The antibody in this study covers a loop rich in charged residues, along with parts of the neighboring strands and helices, on an N-acetyltransferase domain-containing protein from Leifsonia. All structures and outcomes here are computed predictions, not laboratory measurements.

Target: MSETTIRRNDEGGRYELSIDGEIAGYADFRQQPGSIIVTHTQTLRDFKGHGVATRLTEWMLADARDRGERVVPKCPFLVEYLETHHQFDDIIDRG

Starting Fv: VH: QVQLVQSGAEVKKPGASVKVSCKASGYTFTNNNFHWVRQAPGQGLEWMGETDSEKPYATYNEKFKGKATMTRDTSTSTAYMELSSLRSEDTAVYYCTILRPGTNLFDYWGQGTLVTVSS VL: DIVMTQTPLSLSVTPGQPASISCRSSQSLLNEYVKNALEWYLQKPGQSPKLLIYKVSNRFSGVPDRFSGSGSGTGFTLKISRVEAEDVGVYYCFQYLENPYTFGGGTKLEIK

The predicted pose of the binder on its target:
């Protein structure tokens, strides 16, 4: 029924999660040579309670790995996620 | 059916701190998003910030960063708000309310907690 | 911050007569991500706020049909077709488009 899609918007510098064509959350990044700095994560009020931030974060990390990019975690959600989830440690650049 | 019960009124001196609690009961759920709203005497409503079980941190109205610390205990469905370095202008009724998965409306409110700061 | 401006600040109405409360936002409450992030609340004397209207025009469960909301963009209206004594209190509009979420300054409704 509900269609969830996630994409990387390079022009806007963000990963976007949509549910039925409506943006439910996003993660902002700044592009660097060979890496991205993830600065902010947001779940919209109308979409809270659906695991949006976690789903978006996992997709984003997998996508960065597939692109051969390292990730610099500056977003509080991502920092906390990485303290308890280690499957992406190989691409994390803690500075 | 759902109730939000807040801790009782507090009287504090300037410089002290206070911790207000808000317990959700009458329904068991794991993904509450608690919000805090204050109302100074004779004044309007002011949104202060939120916590939820999906994030390890609270999100604040910038006006209250450094003043308020919002935490929660998911296992007891209880949210907490601590106000530090109290001043007379922190005198207000503090309300909690929640967003529930599936509705995402502020359909339940606590009874309010009066915090009075006086010397 | 999005400023929510309510008019009038107070309203004295004879029972049975209509009432209208206006709310204007300092920026549109419709953008590419969020639509119609506008609610109305009533705070009766000595009580907690109660949700009346969500998404501009939807009555919350148990709200009498004499209450209606309308508007879009930056201008919103709450109407009461026939005011009753139980309607006294302070009415607030509320936006949740962006942090900080903000309430209007309130409109006090009294019975004349």

Antibody residues are marked VH or VL and numbered sequentially along each chain; unmarked residues belong to the target. Each mutant is built on and compared with the template, the best design so far.

Problem: VL Y96 lies against R45 and D46 and hydrogen-bonds to D46. What does VL Y96->D do?

Solution: The calculation strongly disfavors it and finds no reliable binding pose. Losing the ring and putting an acid beside D46 probably both hurt.

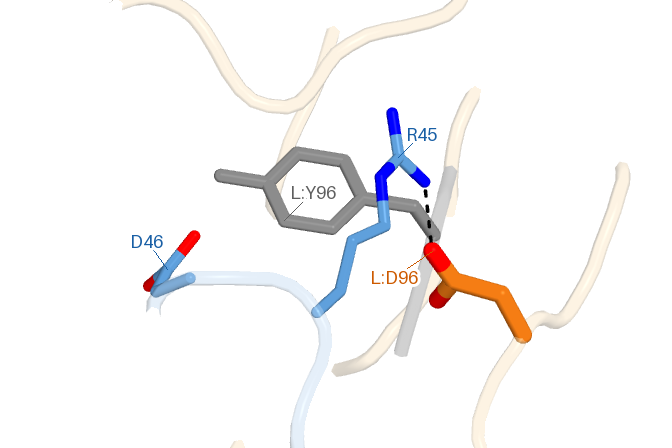
VL Y96->D beside R45 and D46, with the old side chain gray, the new one orange and target residues blue. These views use one predicted model apiece and draw its polar contacts as dashes; a bond that most other predictions lack is treated as absent in the text.

Problem: VH N31 grazes G49, VH Y57 rests on P76, and VL F94 brushes R45. How does VH N31->R/VH Y57->V/VL F94->L fare?

Solution: It is disfavored. The arginine skims G49, H50 and G51, and the leucine still brushes R45. The short valine loses P76, a plausible cause, though not an isolated one.

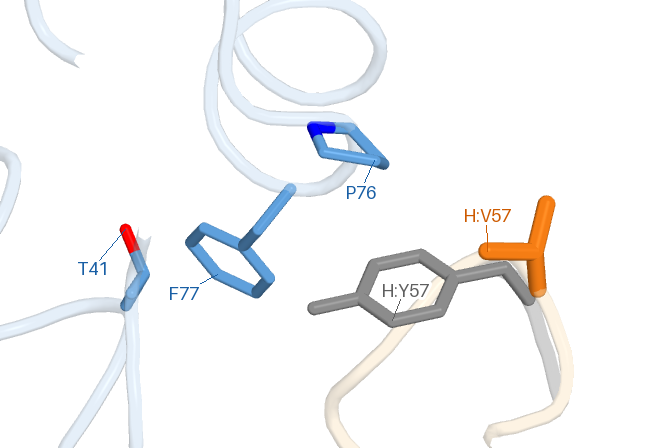
VH Y57->V with T41, P76 and F77.

Problem: VH Y57 meets P76, VH P101 has no consistent partner, and VL Y33 hydrogen-bonds to R14 while covering I23 and Y26. What about VH Y57->R/VH P101->N/VL Y33->N?

Solution: This mutant is heavily disfavored, with no dependable pose. Removing aromatic contacts on both sides of the site may be responsible.

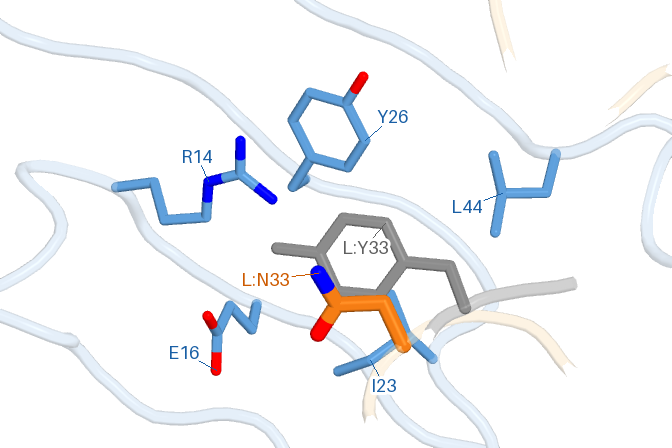
VL Y33->N with R14, E16, I23, Y26 and L44.

Problem: What if VL Y33->D alone replaces that tyrosine on R14, I23 and Y26?

Solution: The calculation is about indifferent, so the template stays. Aspartate keeps I23 and forms a salt bridge with R14, which may offset the lost ring.

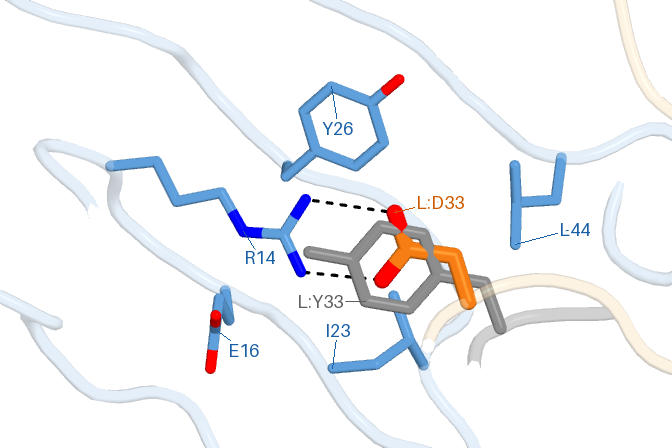
VL Y33->D with R14, E16, I23, Y26 and L44.

Problem: VH F106 only just reaches R45. How does VH F106->Y compare?

Solution: It is strongly disfavored and yields no trustworthy pose. So slight a contact does not explain this; perhaps the added hydroxyl has no room.

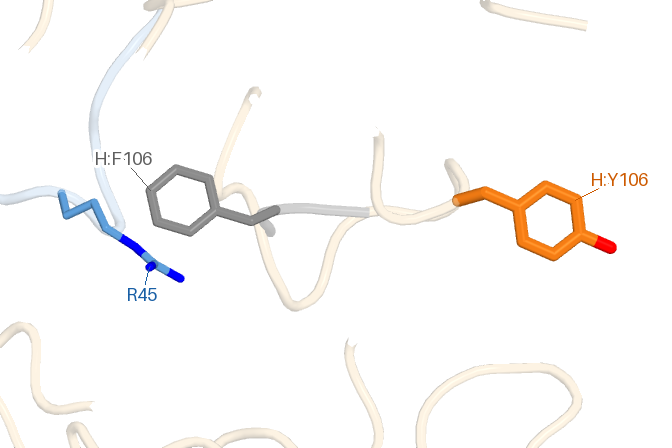
VH F106->Y near R45, overlaid on the template's pose.

Problem: VH N33 lightly touches K48. What comes of VH N33->T?

Solution: The calculation favors it, making it the template. Threonine touches K48 just as lightly, but VH P101 now settles against G49, suggesting an indirect effect on the neighboring loop.

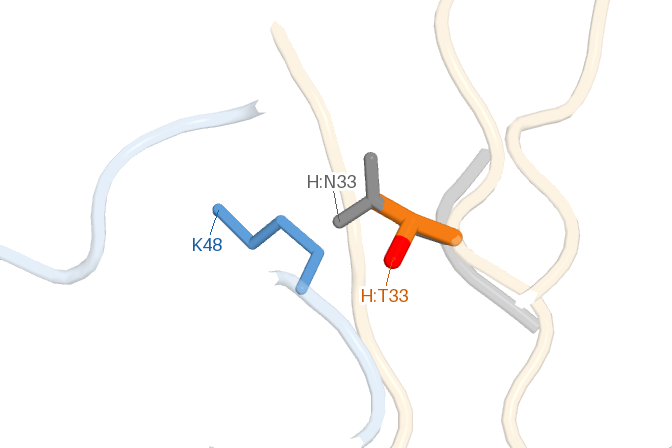
VH N33->T beside K48.

Problem: VH P56 leans on E80, VL L30 has no regular target contact, and VL V34 sits against L44. What follows from VH P56->I/VL L30->V/VL V34->T?

Solution: This mutant is favored, and all three changes enter the template. VH I56 stays against E80 and adds a backbone hydrogen bond to it, plausibly through the amide hydrogen that proline lacks. VL V30 remains unengaged and VL T34 only grazes L44. Credit cannot be assigned to one change.

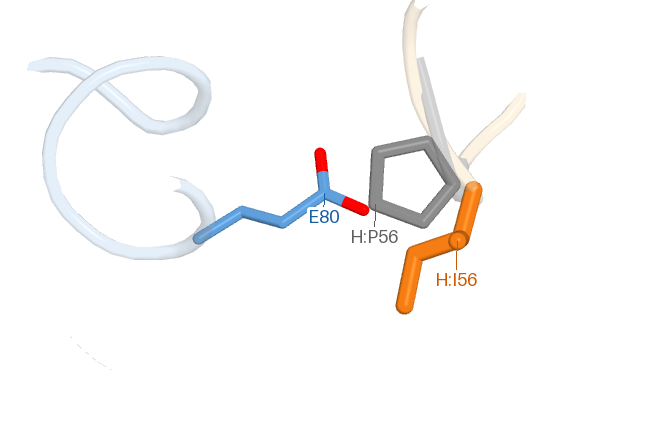
VH P56->I beside E80.

Problem: VH K55 lies on F77 and VH P101 on G49, while VL E98 has no steady partner. How does VH K55->I/VH P101->T/VL E98->Y do?

Solution: The calculation disfavors it. Isoleucine keeps F77, threonine merely skims K48 through H50, and tyrosine finds no partner. The template's links from VH N31 to G49, VH D52 to K48 and the VH I56 backbone to E80 disappear, suggesting a loosened fit.

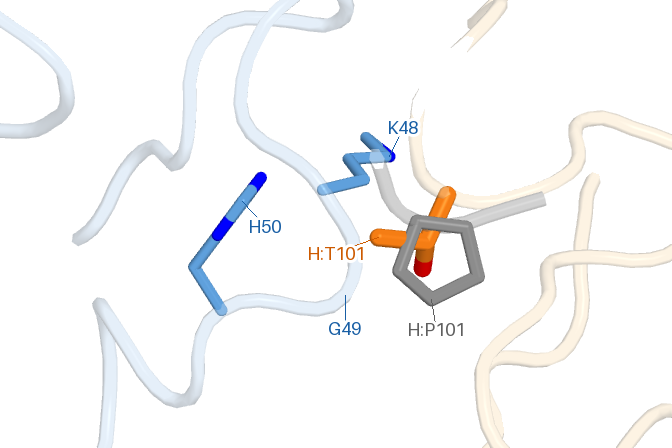
VH P101->T with K48, G49 and H50.

Problem: VH Y57 now touches P76, F77 and E80 and hydrogen-bonds to the F77 backbone; VH L99 meets R45, and VH P101 meets G49. What about VH Y57->F/VH L99->T/VH P101->T?

Solution: It is sharply disfavored, with no credible pose. Poorer packing around the target loop is one possibility, but the changes are not separated here.

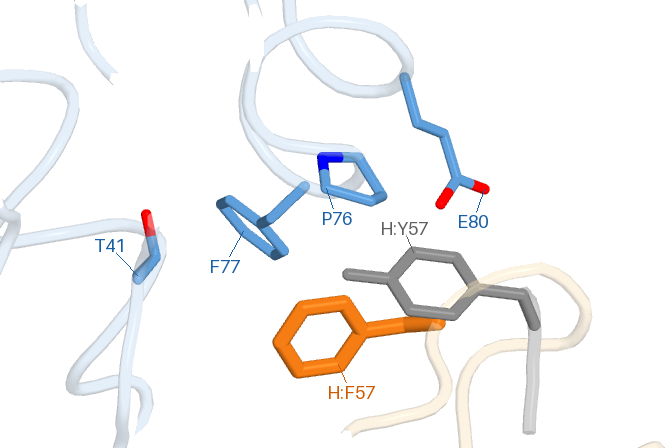
VH Y57->F with T41, P76, F77 and E80.

Problem: VH I56 rests against E80 and bonds to it through the backbone. What does VH I56->S do?

Solution: Serine is favored by the calculation and joins the template. The backbone bond survives, and the hydroxyl adds its own hydrogen bond to E80. A small donor seems to suit this carboxylate better than a hydrocarbon does.

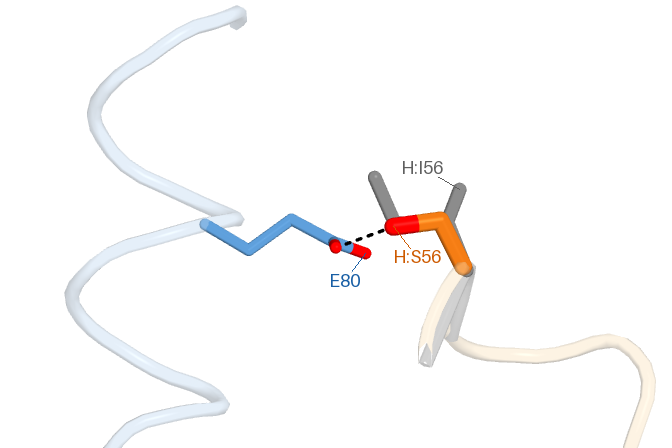
VH I56->S beside E80.

Problem: VL Y96 still lies against R45 and hydrogen-bonds to D46. How does VL Y96->E fare?

Solution: It is disfavored by a wide margin. Glutamate reaches R45 but loses D46, probably through charge repulsion. R45 gains packing from VH N104 but loses it from VH F106 and VL Y101.

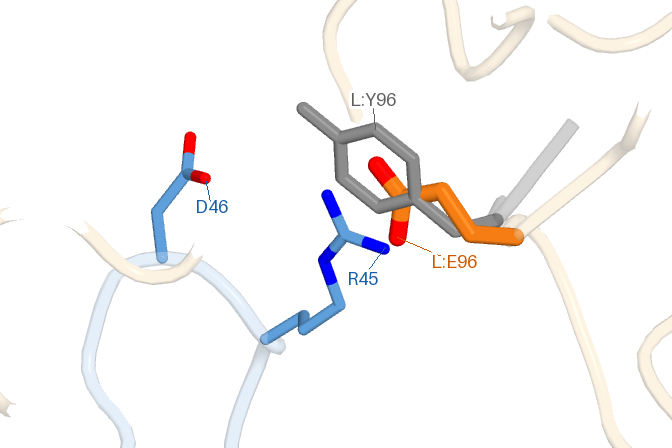
VL Y96->E with R45 and D46.

Problem: VH S56 bonds to E80, VL Y33 to R14 and E16, and VL Y96 to D46. What happens with VH S56->D/VL Y33->R/VL Y96->F?

Solution: The calculation strongly disfavors it. Aspartate lets go of E80, arginine pairs with E16 but crowds the positive R14, and phenylalanine keeps only R45. Like charges and the missing hydroxyl may all contribute.

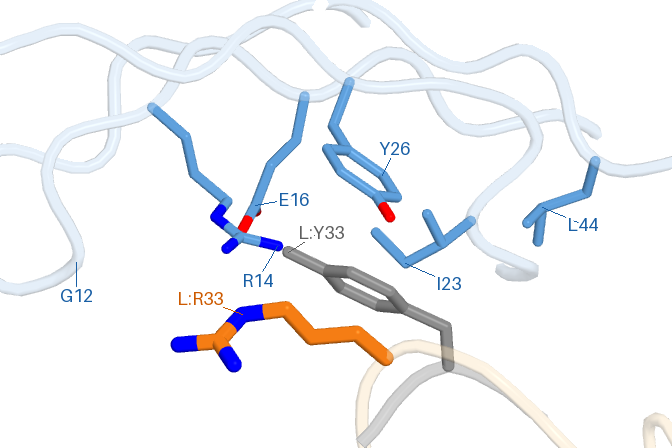
VL Y33->R with G12, R14, E16, I23, Y26 and L44.

Problem: VH Y57 covers P76, F77 and E80 and bonds to the F77 backbone. What does VH Y57->F do alone?

Solution: It comes out about even, leaving the template unchanged. The hydrogen bond goes, the ring's contacts remain, and VH N31 gains packing against G49. The hydroxyl appears dispensable, which points to the accompanying changes in the earlier triple mutant.

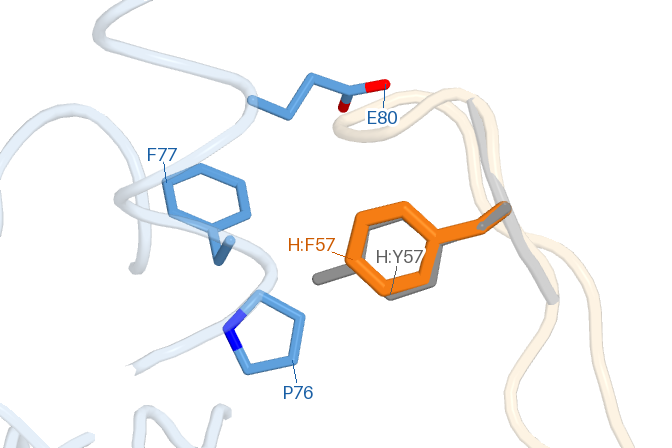
VH Y57->F with P76, F77 and E80.

Problem: VH T33 brushes K48, VH S56 bonds to E80, and VH R100 has no lasting target contact. How does VH T33->N/VH S56->P/VH R100->I compare?

Solution: It is heavily disfavored. Asparagine still brushes K48 and isoleucine stays unengaged, while proline touches E80 without hydrogen bonds. VH E54 gains a bond to the G51 backbone but loses those to the A53 and T54 backbones. Reverting two positions likely undoes earlier gains, though the isoleucine could also matter.

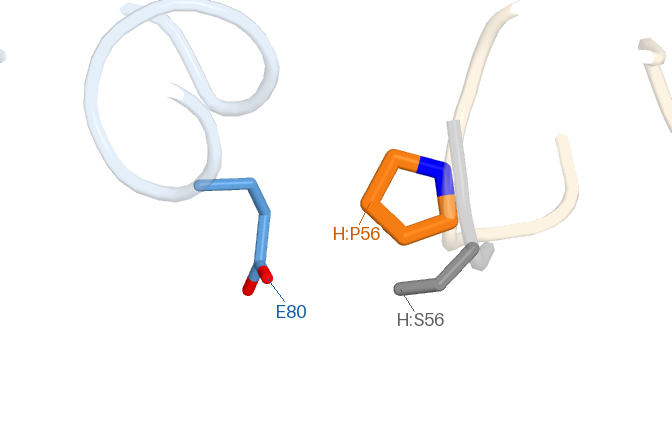
VH S56->P beside E80.

Problem: VH D52 pairs with K48, VH K55 lies on F77 near K48, and VH L99 meets R45. What comes of VH D52->E/VH K55->R/VH L99->Y?

Solution: The calculation disfavors this strongly. Glutamate keeps K48, arginine keeps F77, and tyrosine touches R45 and K48. However, VH P101 leaves G49, VH F106 leaves R45, and VL K55 loses its salt bridge with D46. The larger side chains may wedge the surfaces apart.

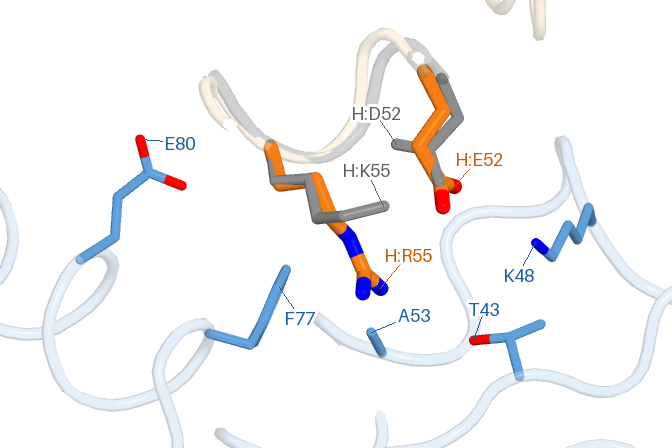
VH K55->R/VH D52->E with T43, K48, A53, F77 and E80.

Problem: VH N104 hydrogen-bonds to the R45 and K48 backbones, VL E39 pairs with R45, and VL Y96 bonds to D46. What about VH N104->Y/VL E39->D/VL Y96->F?

Solution: It is strongly disfavored, and the pose moves. The new tyrosine lies along R45, D46 and K48 and bonds to H50, but asparagine's side-chain bonds are gone. Aspartate retains the R45 salt bridge, while phenylalanine loses D46. Added bulk seems a poor substitute for well-placed hydrogen bonds.

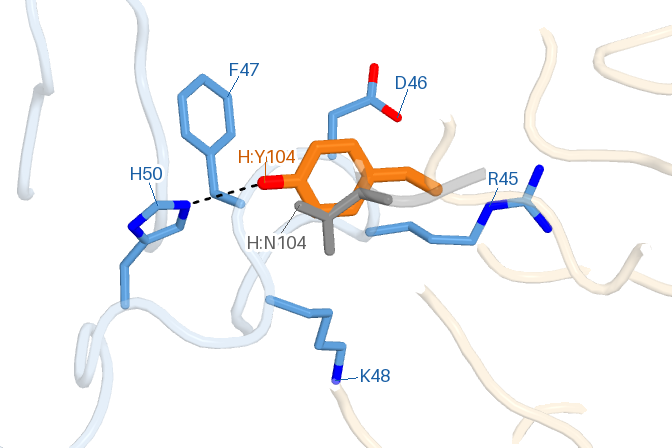
VH N104->Y with R45, D46, F47, K48 and H50.

Problem: VH E50 forms a salt bridge with K48, VL Y33 covers the strands around R14, and VL Y96 holds R45 and D46. How does VH E50->Q/VL Y33->Q/VL Y96->M do?

Solution: The mutant is sharply disfavored and cannot be placed with confidence. Giving up a charge and two rings together probably removes too much support.

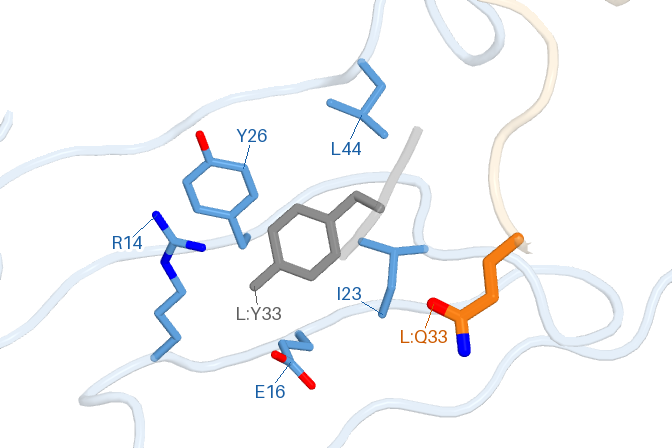
VL Y33->Q overlaid on the template's pose, with R14, E16, I23, Y26 and L44.

Problem: VH N104 touches D46 and bonds to the R45 and K48 backbones. What does VH N104->R do alone?

Solution: The calculation strongly disfavors it. Its own backbone still bonds to R45, but the side chain switches to the D46 backbone. VH D52 also loses K48, and VH F106 loses R45. Arginine is likely too long for a spot that fits a short amide.

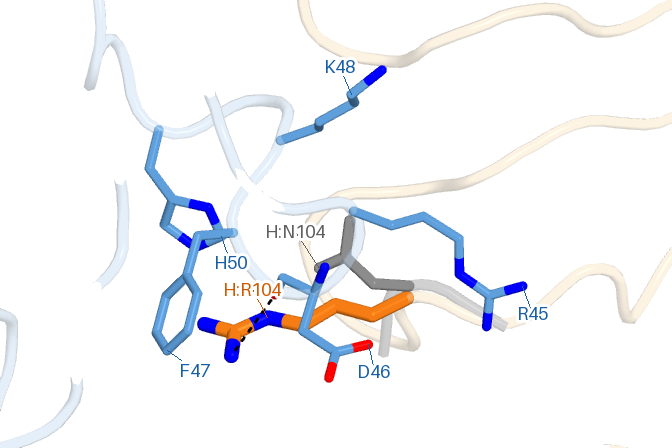
VH N104->R with R45, D46, F47, K48 and H50.

The best design overall carries VH N33->T/VH P56->S/VL L30->V/VL V34->T. The calculation strongly favors it over the start and predicts its interface with confidence.

Final Fv: VH: QVQLVQSGAEVKKPGASVKVSCKASGYTFTNNTFHWVRQAPGQGLEWMGETDSEKSYATYNEKFKGKATMTRDTSTSTAYMELSSLRSEDTAVYYCTILRPGTNLFDYWGQGTLVTVSS VL: DIVMTQTPLSLSVTPGQPASISCRSSQSLVNEYTKNALEWYLQKPGQSPKLLIYKVSNRFSGVPDRFSGSGSGTGFTLKISRVEAEDVGVYYCFQYLENPYTFGGGTKLEIK

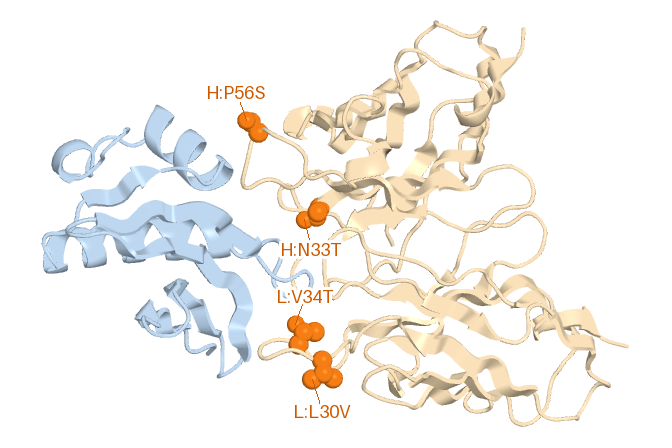
The final complex, with the target pale blue, the antibody pale orange and side chains that differ from the start as orange spheres.

The predictions favor a binder that closely matches the loop from R45 to G49. Opposite charges surround it: VL E39 for R45, VL K55 for D46, and VH E50 and VH D52 for K48. Single changes argue most clearly for keeping tyrosine at VL 96, a short amide at VH 104 and phenylalanine at VH 106, and for threonine at VH 33.

Toward the edges, they favor a small hydrogen-bond donor at VH 56 facing E80, and apparently an aromatic ring at VH 57, with or without a hydroxyl. VL 33 accepts tyrosine or aspartate opposite R14. They argue against acids facing D46 and, on the weaker evidence of combined changes, against like charges facing E80 or R14 and extra bulk around the central loop.